Target, an N-acetyltransferase domain-containing protein from Gammaproteobacteria: MTIPNSLIIEVLNPIKLPLIKKLYKAHYPSGRAKKDELIITASREGVIVALLRLKTVEQYRLLTGMLVIPEVRGTSVGRTLLEHCENKVFEDGDYCFAFSYLEKYYAQHGFETIDSHELPNSLKMAFQRYVVSGKDLIPMQFIPSKVSKRAL

Starting design, a 65-residue minibinder: MLTQKEVIKLREEFFRYLIEEKGMPPEYFAAPEGENREEHLEDLERIVRSLGLEEYFEEFLRRRR

Here is the predicted structure of the unmutated complex.
Amino acid sequence: MTIPNSLIIEVLNPIKLPLIKKLYKAHYPSGRAKKDELIITASREGVIVALLRLKTVEQYRLLTGMLVIPEVRGTSVGRTLLEHCENKVFEDGDYCFAFSYLEKYYAQHGFETIDSHELPNSLKMAFQRYVVSGKDLIPMQFIPSKVSKRAL
Amino acid sequence: MLTQKEVIKLREEFFRYLIEEKGMPPEYFAAPEGENREEHLEDLERIVRSLGLEEYFEEFLRRRR
């Protein structure tokens, strides 16, 4: 009998934040996870292989910090994590700043491109800083299924 | 030596080329965002090497002239 190799997706218990900081230090030294962020992890055989973070900016949430470790790049781990979050985590009006080459990718998961003028001021200022740094980012907003969203 | 902005642009243009022209799945290139020149270069090198994209990268560079 073999145990299936399954991906477990869960909300990070805040006491485990040091594991996330260690993962960033190993793979993405500039990454900074904070205790007040909502962090969703994907684990395989007890090892975190991907994560994403929702950073709070005033009353808004910004999807950021998506990480897929090199050992699982080119698999469906990132897509599976996003599909889970689309169904269980993301809320109407959540934001992301996506690299333009990922626009269609995030659009498959309920995000729609918006004009940067529609960003709340605090997010607009953050977006402008990224663009000035040279990143080709587009602002997007999570819009769940029109029928499902309205029925609630 | 390329500047930080030039490295960011090179990485972004190459990943777009791979997705749009070579039809590669976008999750191959959902790499974390580096904050400096060296992080962007390291991630690009890791992706090219780990996915065996050296010939695509050389082709991409030739087309840019």

The binder's first helix lies against target Phe99 to Tyr101 and the stretch from Val132 to Asp136. The loop that follows reaches target Tyr105, Tyr28 and Lys135 before leading into a second helix. All structures and binding outcomes described here are computed predictions rather than measurements. Each mutant is made from, and compared with, the best binder so far, called the reference.

## Mutant 1

Phe15→Val/Tyr28→Phe alters a helix 1 residue resting on target Tyr101 and a loop residue grazing target Arg73, Gly74 and Thr75. The mutant ranks far lower than the starting design. No reliable complex emerges. Loss of aromatic packing on Tyr101 is a plausible cause, but the two mutations are not separated.

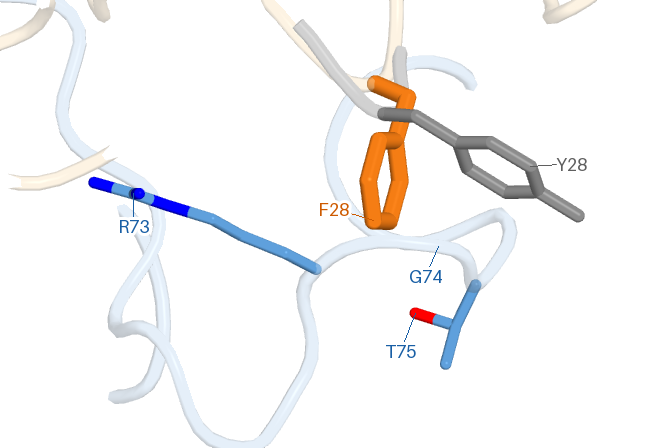
Tyr28→Phe, overlaid on the earlier pose near target Arg73, Gly74 and Thr75, with the old side chain gray, the new one orange and target residues blue. These views use one predicted model apiece and draw its polar contacts as dashes; the discussion ignores those that don't recur across predictions.

## Mutant 2

Ala30→Leu enlarges a loop residue that only brushes target Leu102. It is predicted to improve binding greatly, and the mutant becomes the reference. Leu30 nestles against target Met66, Leu102 and Tyr105, probably filling a hydrophobic recess too deep for alanine. The binder shifts, trading some helix 1 contacts for loop contacts with target Arg73 and Gly74.

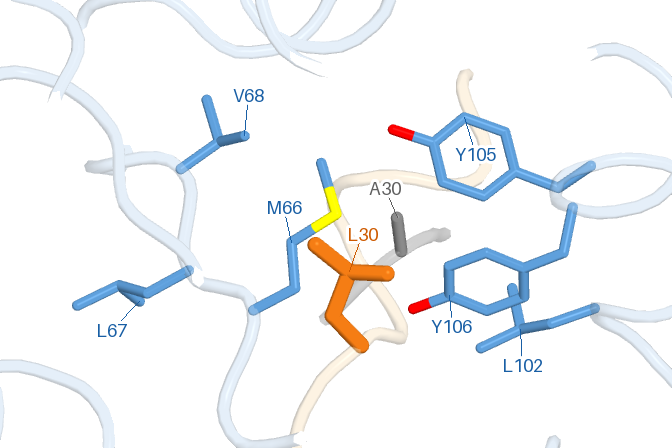
Ala30→Leu among target Met66, Leu67, Val68, Leu102, Tyr105 and Tyr106.

## Mutant 3

Gly34→Ala adds a methyl group at a loop position with no stable target contact in the reference. The mutation is predicted to be strongly deleterious. The Ala34 backbone hydrogen-bonds to target Ser30 and Lys135, but the binder moves and its Glu33 loses its bonds to that serine. The loop may need a conformation that glycine adopts more readily.

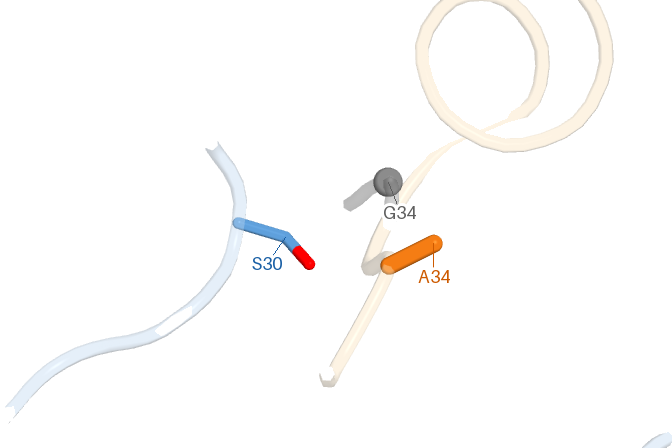
Gly34→Ala near target Ser30, with the old binder overlaid on the new pose.

## Mutant 4

Phe15→Met/Arg16→Asn replaces two helix 1 residues lying against target Tyr101; the arginine also hydrogen-bonds to target Ser100. This pair ranks far below the reference. The binder cannot be placed with confidence, suggesting that the ring, the arginine's reach or both help seat the helix.

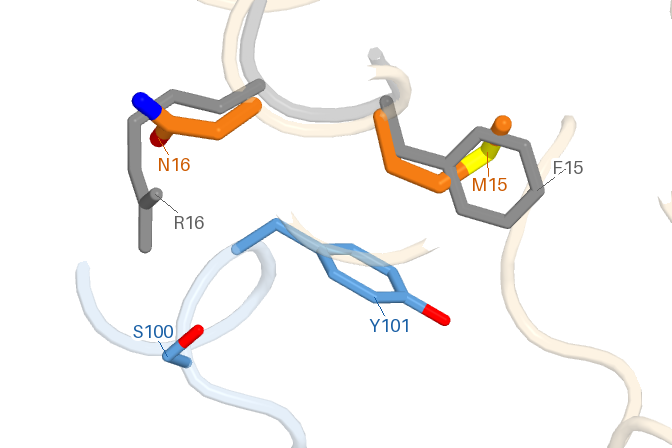
Phe15→Met/Arg16→Asn beside target Ser100 and Tyr101.

## Mutant 5

Pro32→Gln/Glu42→Arg/Ile47→Thr changes a loop proline touching target Phe99 and two helix 2 residues without lasting contacts. The mutant ranks higher, and all three mutations are carried forward. Gln32 stays on Phe99, while Arg42 and Thr47 remain unengaged. Binder Leu30 now reaches target Leu67, and binder Glu12 regains a hydrogen bond to the backbone of target Asp136. Removing proline may relax the loop, although no single mutation can be credited.

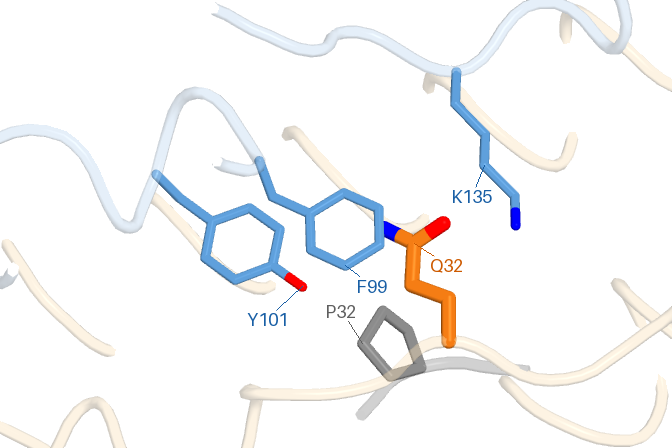
Pro32→Gln with target Phe99, Tyr101 and Lys135.

## Mutant 6

Leu18→Ala/Asn36→Ser/Arg46→Gln affects helix 1, the loop and helix 2, at positions that do not consistently touch the target. Together they are predicted to impair binding severely. Gln46 hydrogen-bonds to the backbone of target Ala26 and meets target Pro29, while binder Pro25 and Glu27 lose contacts with target Gly74 and Arg73, respectively. The new attachment may displace the loop, or trimming Leu18 may loosen the binder's fold.

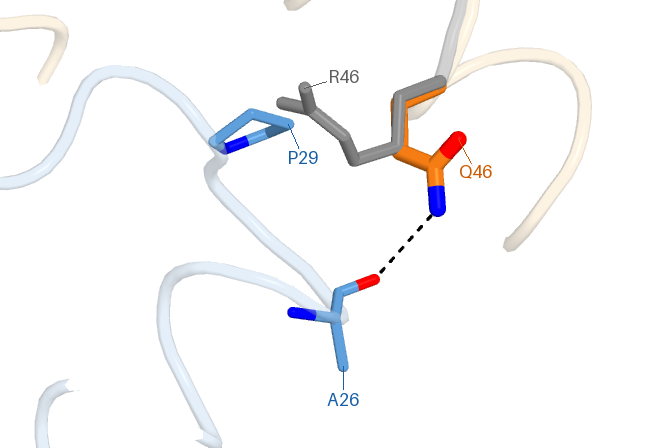
Arg46→Gln near target Ala26 and Pro29, with the old binder overlaid on the new pose.

## Mutant 7

In Ile8→Leu/Glu12→Lys/Pro26→Asp, the original isoleucine touches target Lys135 and the proline target Tyr105. The glutamate contacts target Tyr101 and bonds to the backbone of target Asp136, despite their like charges. The mutant ranks much lower. Leu8 and Asp26 keep those partners in a shifted pose, but Lys12 loses both the hydrogen bond and Tyr101, which binder Arg16 also leaves. These interactions may matter more than complementing the aspartate's charge.

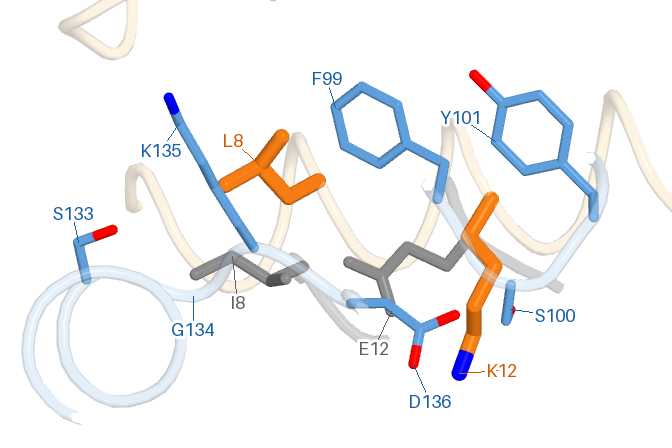
Ile8→Leu/Glu12→Lys with target Phe99 to Tyr101 and Ser133 to Asp136.

## Mutant 8

Phe29→Gly/Ala31→Val alters two loop residues: Phe29 meets target Tyr101 through packing and a backbone hydrogen bond, and Ala31 touches target Tyr28. The predicted effect is strongly deleterious. No dependable pose is found, perhaps because glycine leaves this segment too flexible or branched valine crowds it.

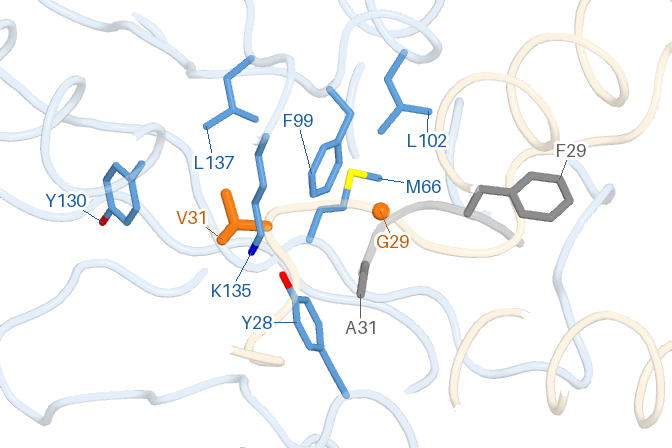
Phe29→Gly/Ala31→Val, overlaid on the earlier pose near target Tyr28, Met66, Phe99 and Leu102.

## Mutant 9

Arg46→Gln now appears alone, replacing a helix 2 arginine with no regular target partner. It ranks far lower. Gln46 again engages target Ala26 and Pro29, while binder Glu27 and Leu30 lose target Val68 and Leu67, respectively. This mutation suffices for a large drop in this background, possibly by drawing the loop out of place.

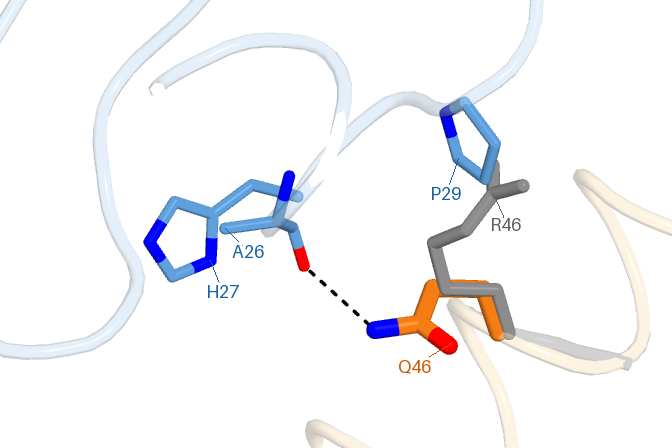
Arg46→Gln near target Ala26, His27 and Pro29, with the old binder overlaid on the new pose.

## Mutant 10

Gly34→Ala recurs in the current reference, where the glycine still lacks a persistent contact. Again it is predicted to impair binding sharply. Ala34 makes a backbone hydrogen bond to target Lys135, but the binder shifts and its Arg16, Glu27 and Leu30 lose contacts. The repeat supports a conformational role for glycine.

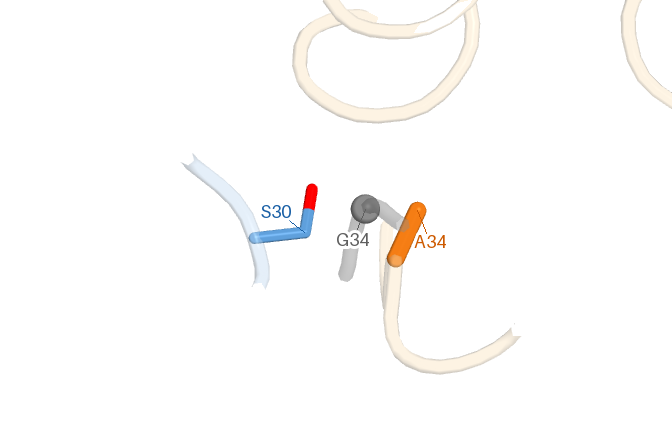
Gly34→Ala beside target Ser30, with the old binder overlaid on the new pose.

## Mutant 11

Glu20→Asp/Glu27→Lys/Tyr28→Phe changes an unengaged helix 1 residue and two loop residues. Both of the latter touch target Arg73, and Glu27 also meets target Val68 and Tyr105 and bonds to the Gly74 backbone. The combination ranks far lower. In the altered pose, Lys27 and Phe28 touch only target Gly74, and Asp20 stays free. Lysine probably suits the surroundings of Arg73 poorly, though its effect is not isolated.

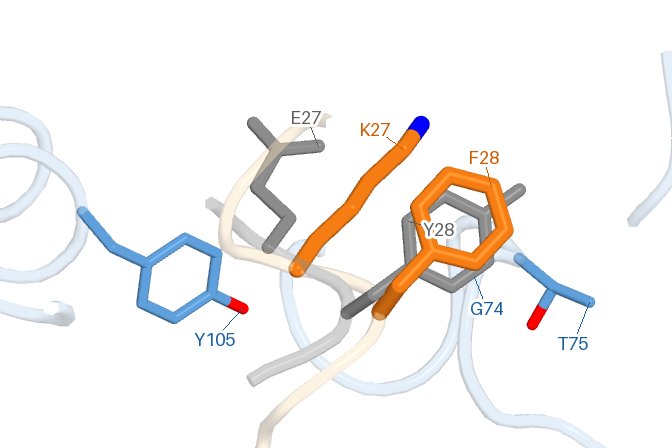
Glu27→Lys/Tyr28→Phe near target Gly74, Thr75 and Tyr105, with the old binder overlaid on the new pose.

## Mutant 12

Pro26→Arg replaces the loop proline resting on target Tyr105. It is predicted to be roughly neutral, and the reference stands. The pose shifts, with Arg26 retaining Tyr105, hydrogen-bonding to the backbone of target Tyr101 and lying against target Lys104. Repulsion from that lysine may offset the added bond.

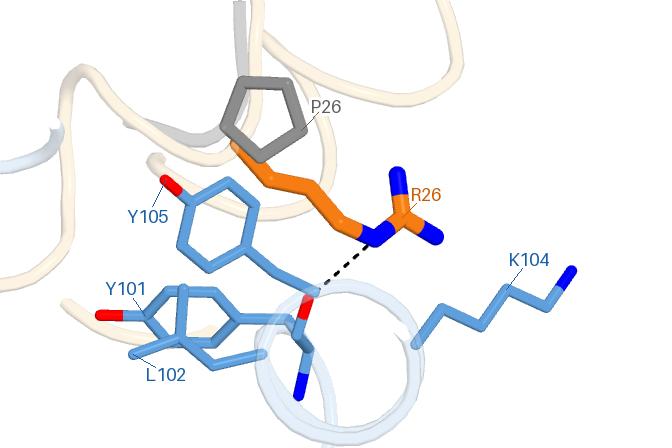
Pro26→Arg near target Tyr101, Lys104 and Tyr105, with the old binder overlaid on the new pose.

## Mutant 13

Arg16→Phe/Tyr28→Phe/Leu30→Trp replaces the arginine on target Ser100 and Tyr101, the tyrosine on target Arg73 and the leucine among target Met66, Leu67, Leu102 and Tyr105. The mutant ranks much lower. It yields no credible bound arrangement. Tryptophan may overfill the recess, and neither phenylalanine side chain can hydrogen-bond as its predecessor could.

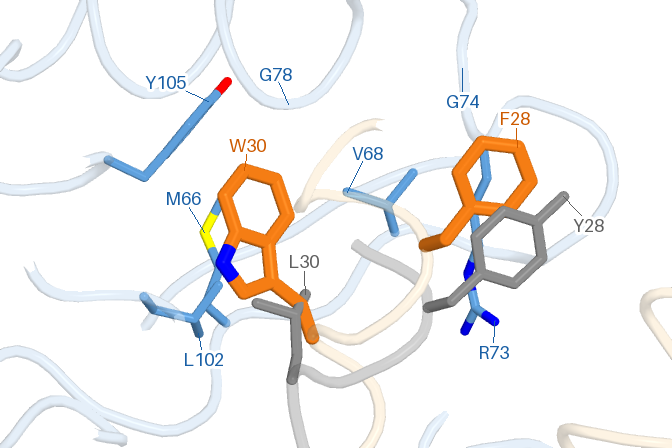
Tyr28→Phe/Leu30→Trp with target Met66, Arg73, Gly74, Leu102 and Tyr105.

## Mutant 14

Ile8→Gln/Gln32→Tyr changes residues lying against target Lys135 and Phe99, respectively. A large loss of binding is predicted. Gln8 only skims target Ser133 and Lys135, and Tyr32 leaves Phe99 for target His27 and Pro29. Either weaker helix 1 packing or the redirected loop residue could be responsible.

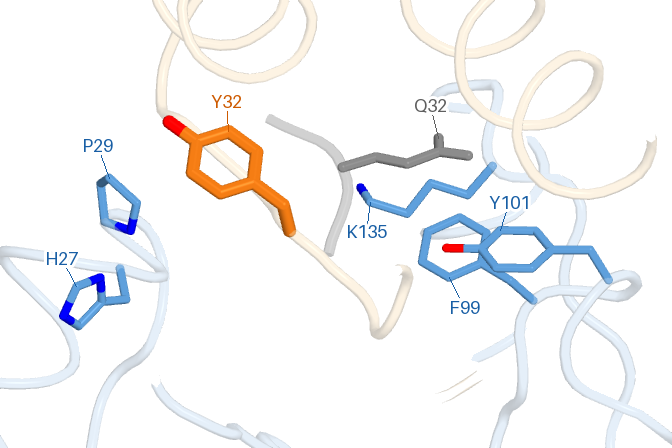
Gln32→Tyr with target His27, Pro29, Phe99, Tyr101 and Lys135.

## Mutant 15

Gln4→Glu/Arg46→Gln replaces a helix 1 glutamine that grazes target Ser133 and the unengaged helix 2 arginine. The pair is predicted to be beneficial and gives the new reference. The binder repositions: its Gln46 touches target Pro70 rather than Ala26 and Pro29, and its Glu27 forms a salt bridge with target Arg79. Comparison with mutant 9 shows that Glu4 makes the difference when Gln46 is present. Glu4 has no stable target partner, so its contacts do not explain why.

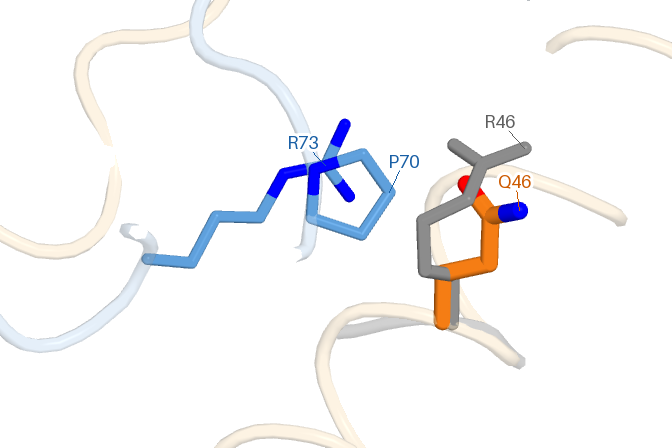
Arg46→Gln near target Pro70 and Arg73, with the old binder overlaid on the new pose.

## Mutant 16

Phe29→Met/Gln46→Arg alters a loop residue now lightly touching target Tyr101 and Leu102, and reverts the glutamine on target Pro70. The result ranks far lower. Met29 keeps the faint contacts, whereas Arg46 merely brushes target Ala26 and His27. Binder Glu27 loses packing against target Arg79, and binder Gln32 its backbone bond to target Met66. Either mutation might unsettle the loop.

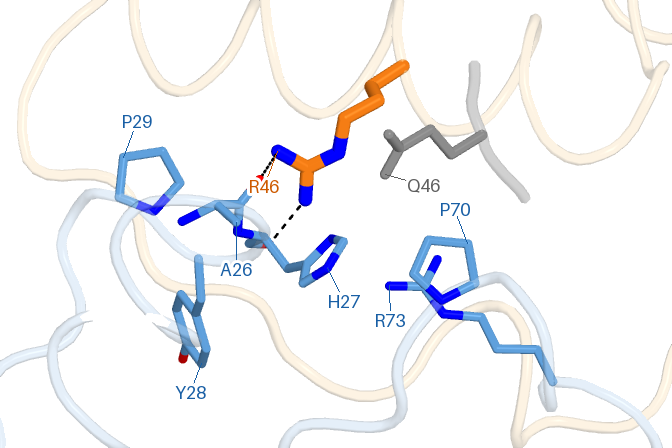
Gln46→Arg with target Ala26 to Pro29, Pro70 and Arg73.

## Final design and interface preferences

Mutant 15 is the best overall, ranking far higher than the start and having a confidently predicted interface. It carries Gln4→Glu/Ala30→Leu/Pro32→Gln/Glu42→Arg/Arg46→Gln/Ile47→Thr.

Final sequence: MLTEKEVIKLREEFFRYLIEEKGMPPEYFLAQEGENREEHLRDLEQTVRSLGLEEYFEEFLRRRR

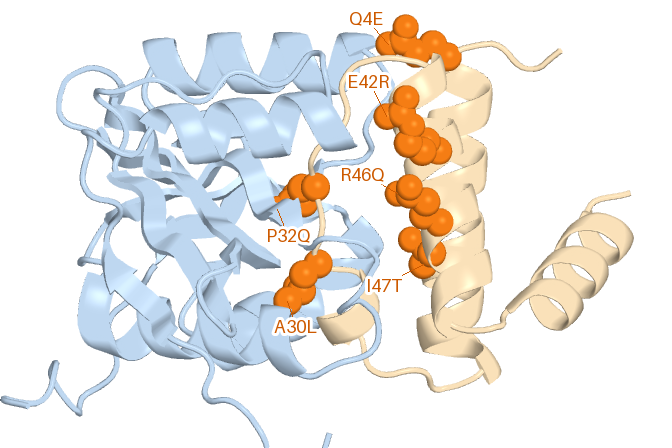
The final complex, with the target pale blue, the binder pale orange and side chains differing from the start as orange spheres.

The predictions most clearly favor a medium-sized hydrophobic side chain at binder position 30, where leucine fits against target Met66, Leu102 and Tyr105. Around it they favor a polar loop: Glu27 and Glu33 pair with target Arg79 and Arg53, and Gln32 hydrogen-bonds to target Met66, Phe97 and Tyr106. Several of these roles rest on the modelled structure rather than on isolated mutations.

On helix 1, the favored design keeps nonpolar Ile8 against target Lys135 and surrounds target Tyr101 with Glu12, Phe15, Arg16 and Ile19, the charged pair also bonding to target Asp136. Helix 2 presents acidic Glu39 to target Ser30, and Asp43 and Thr47 to target Arg73. Its Gln46 is favored only in the company of Glu4.

Binder position 26 tolerates arginine, but the predictions argue against replacing Gly34 even with alanine. With less certainty, since these changes come in combinations, they disfavor lysine at 12 or 27, bulky aromatics at 30 or 32, and loss of binder Phe15, Arg16, Tyr28 or Phe29.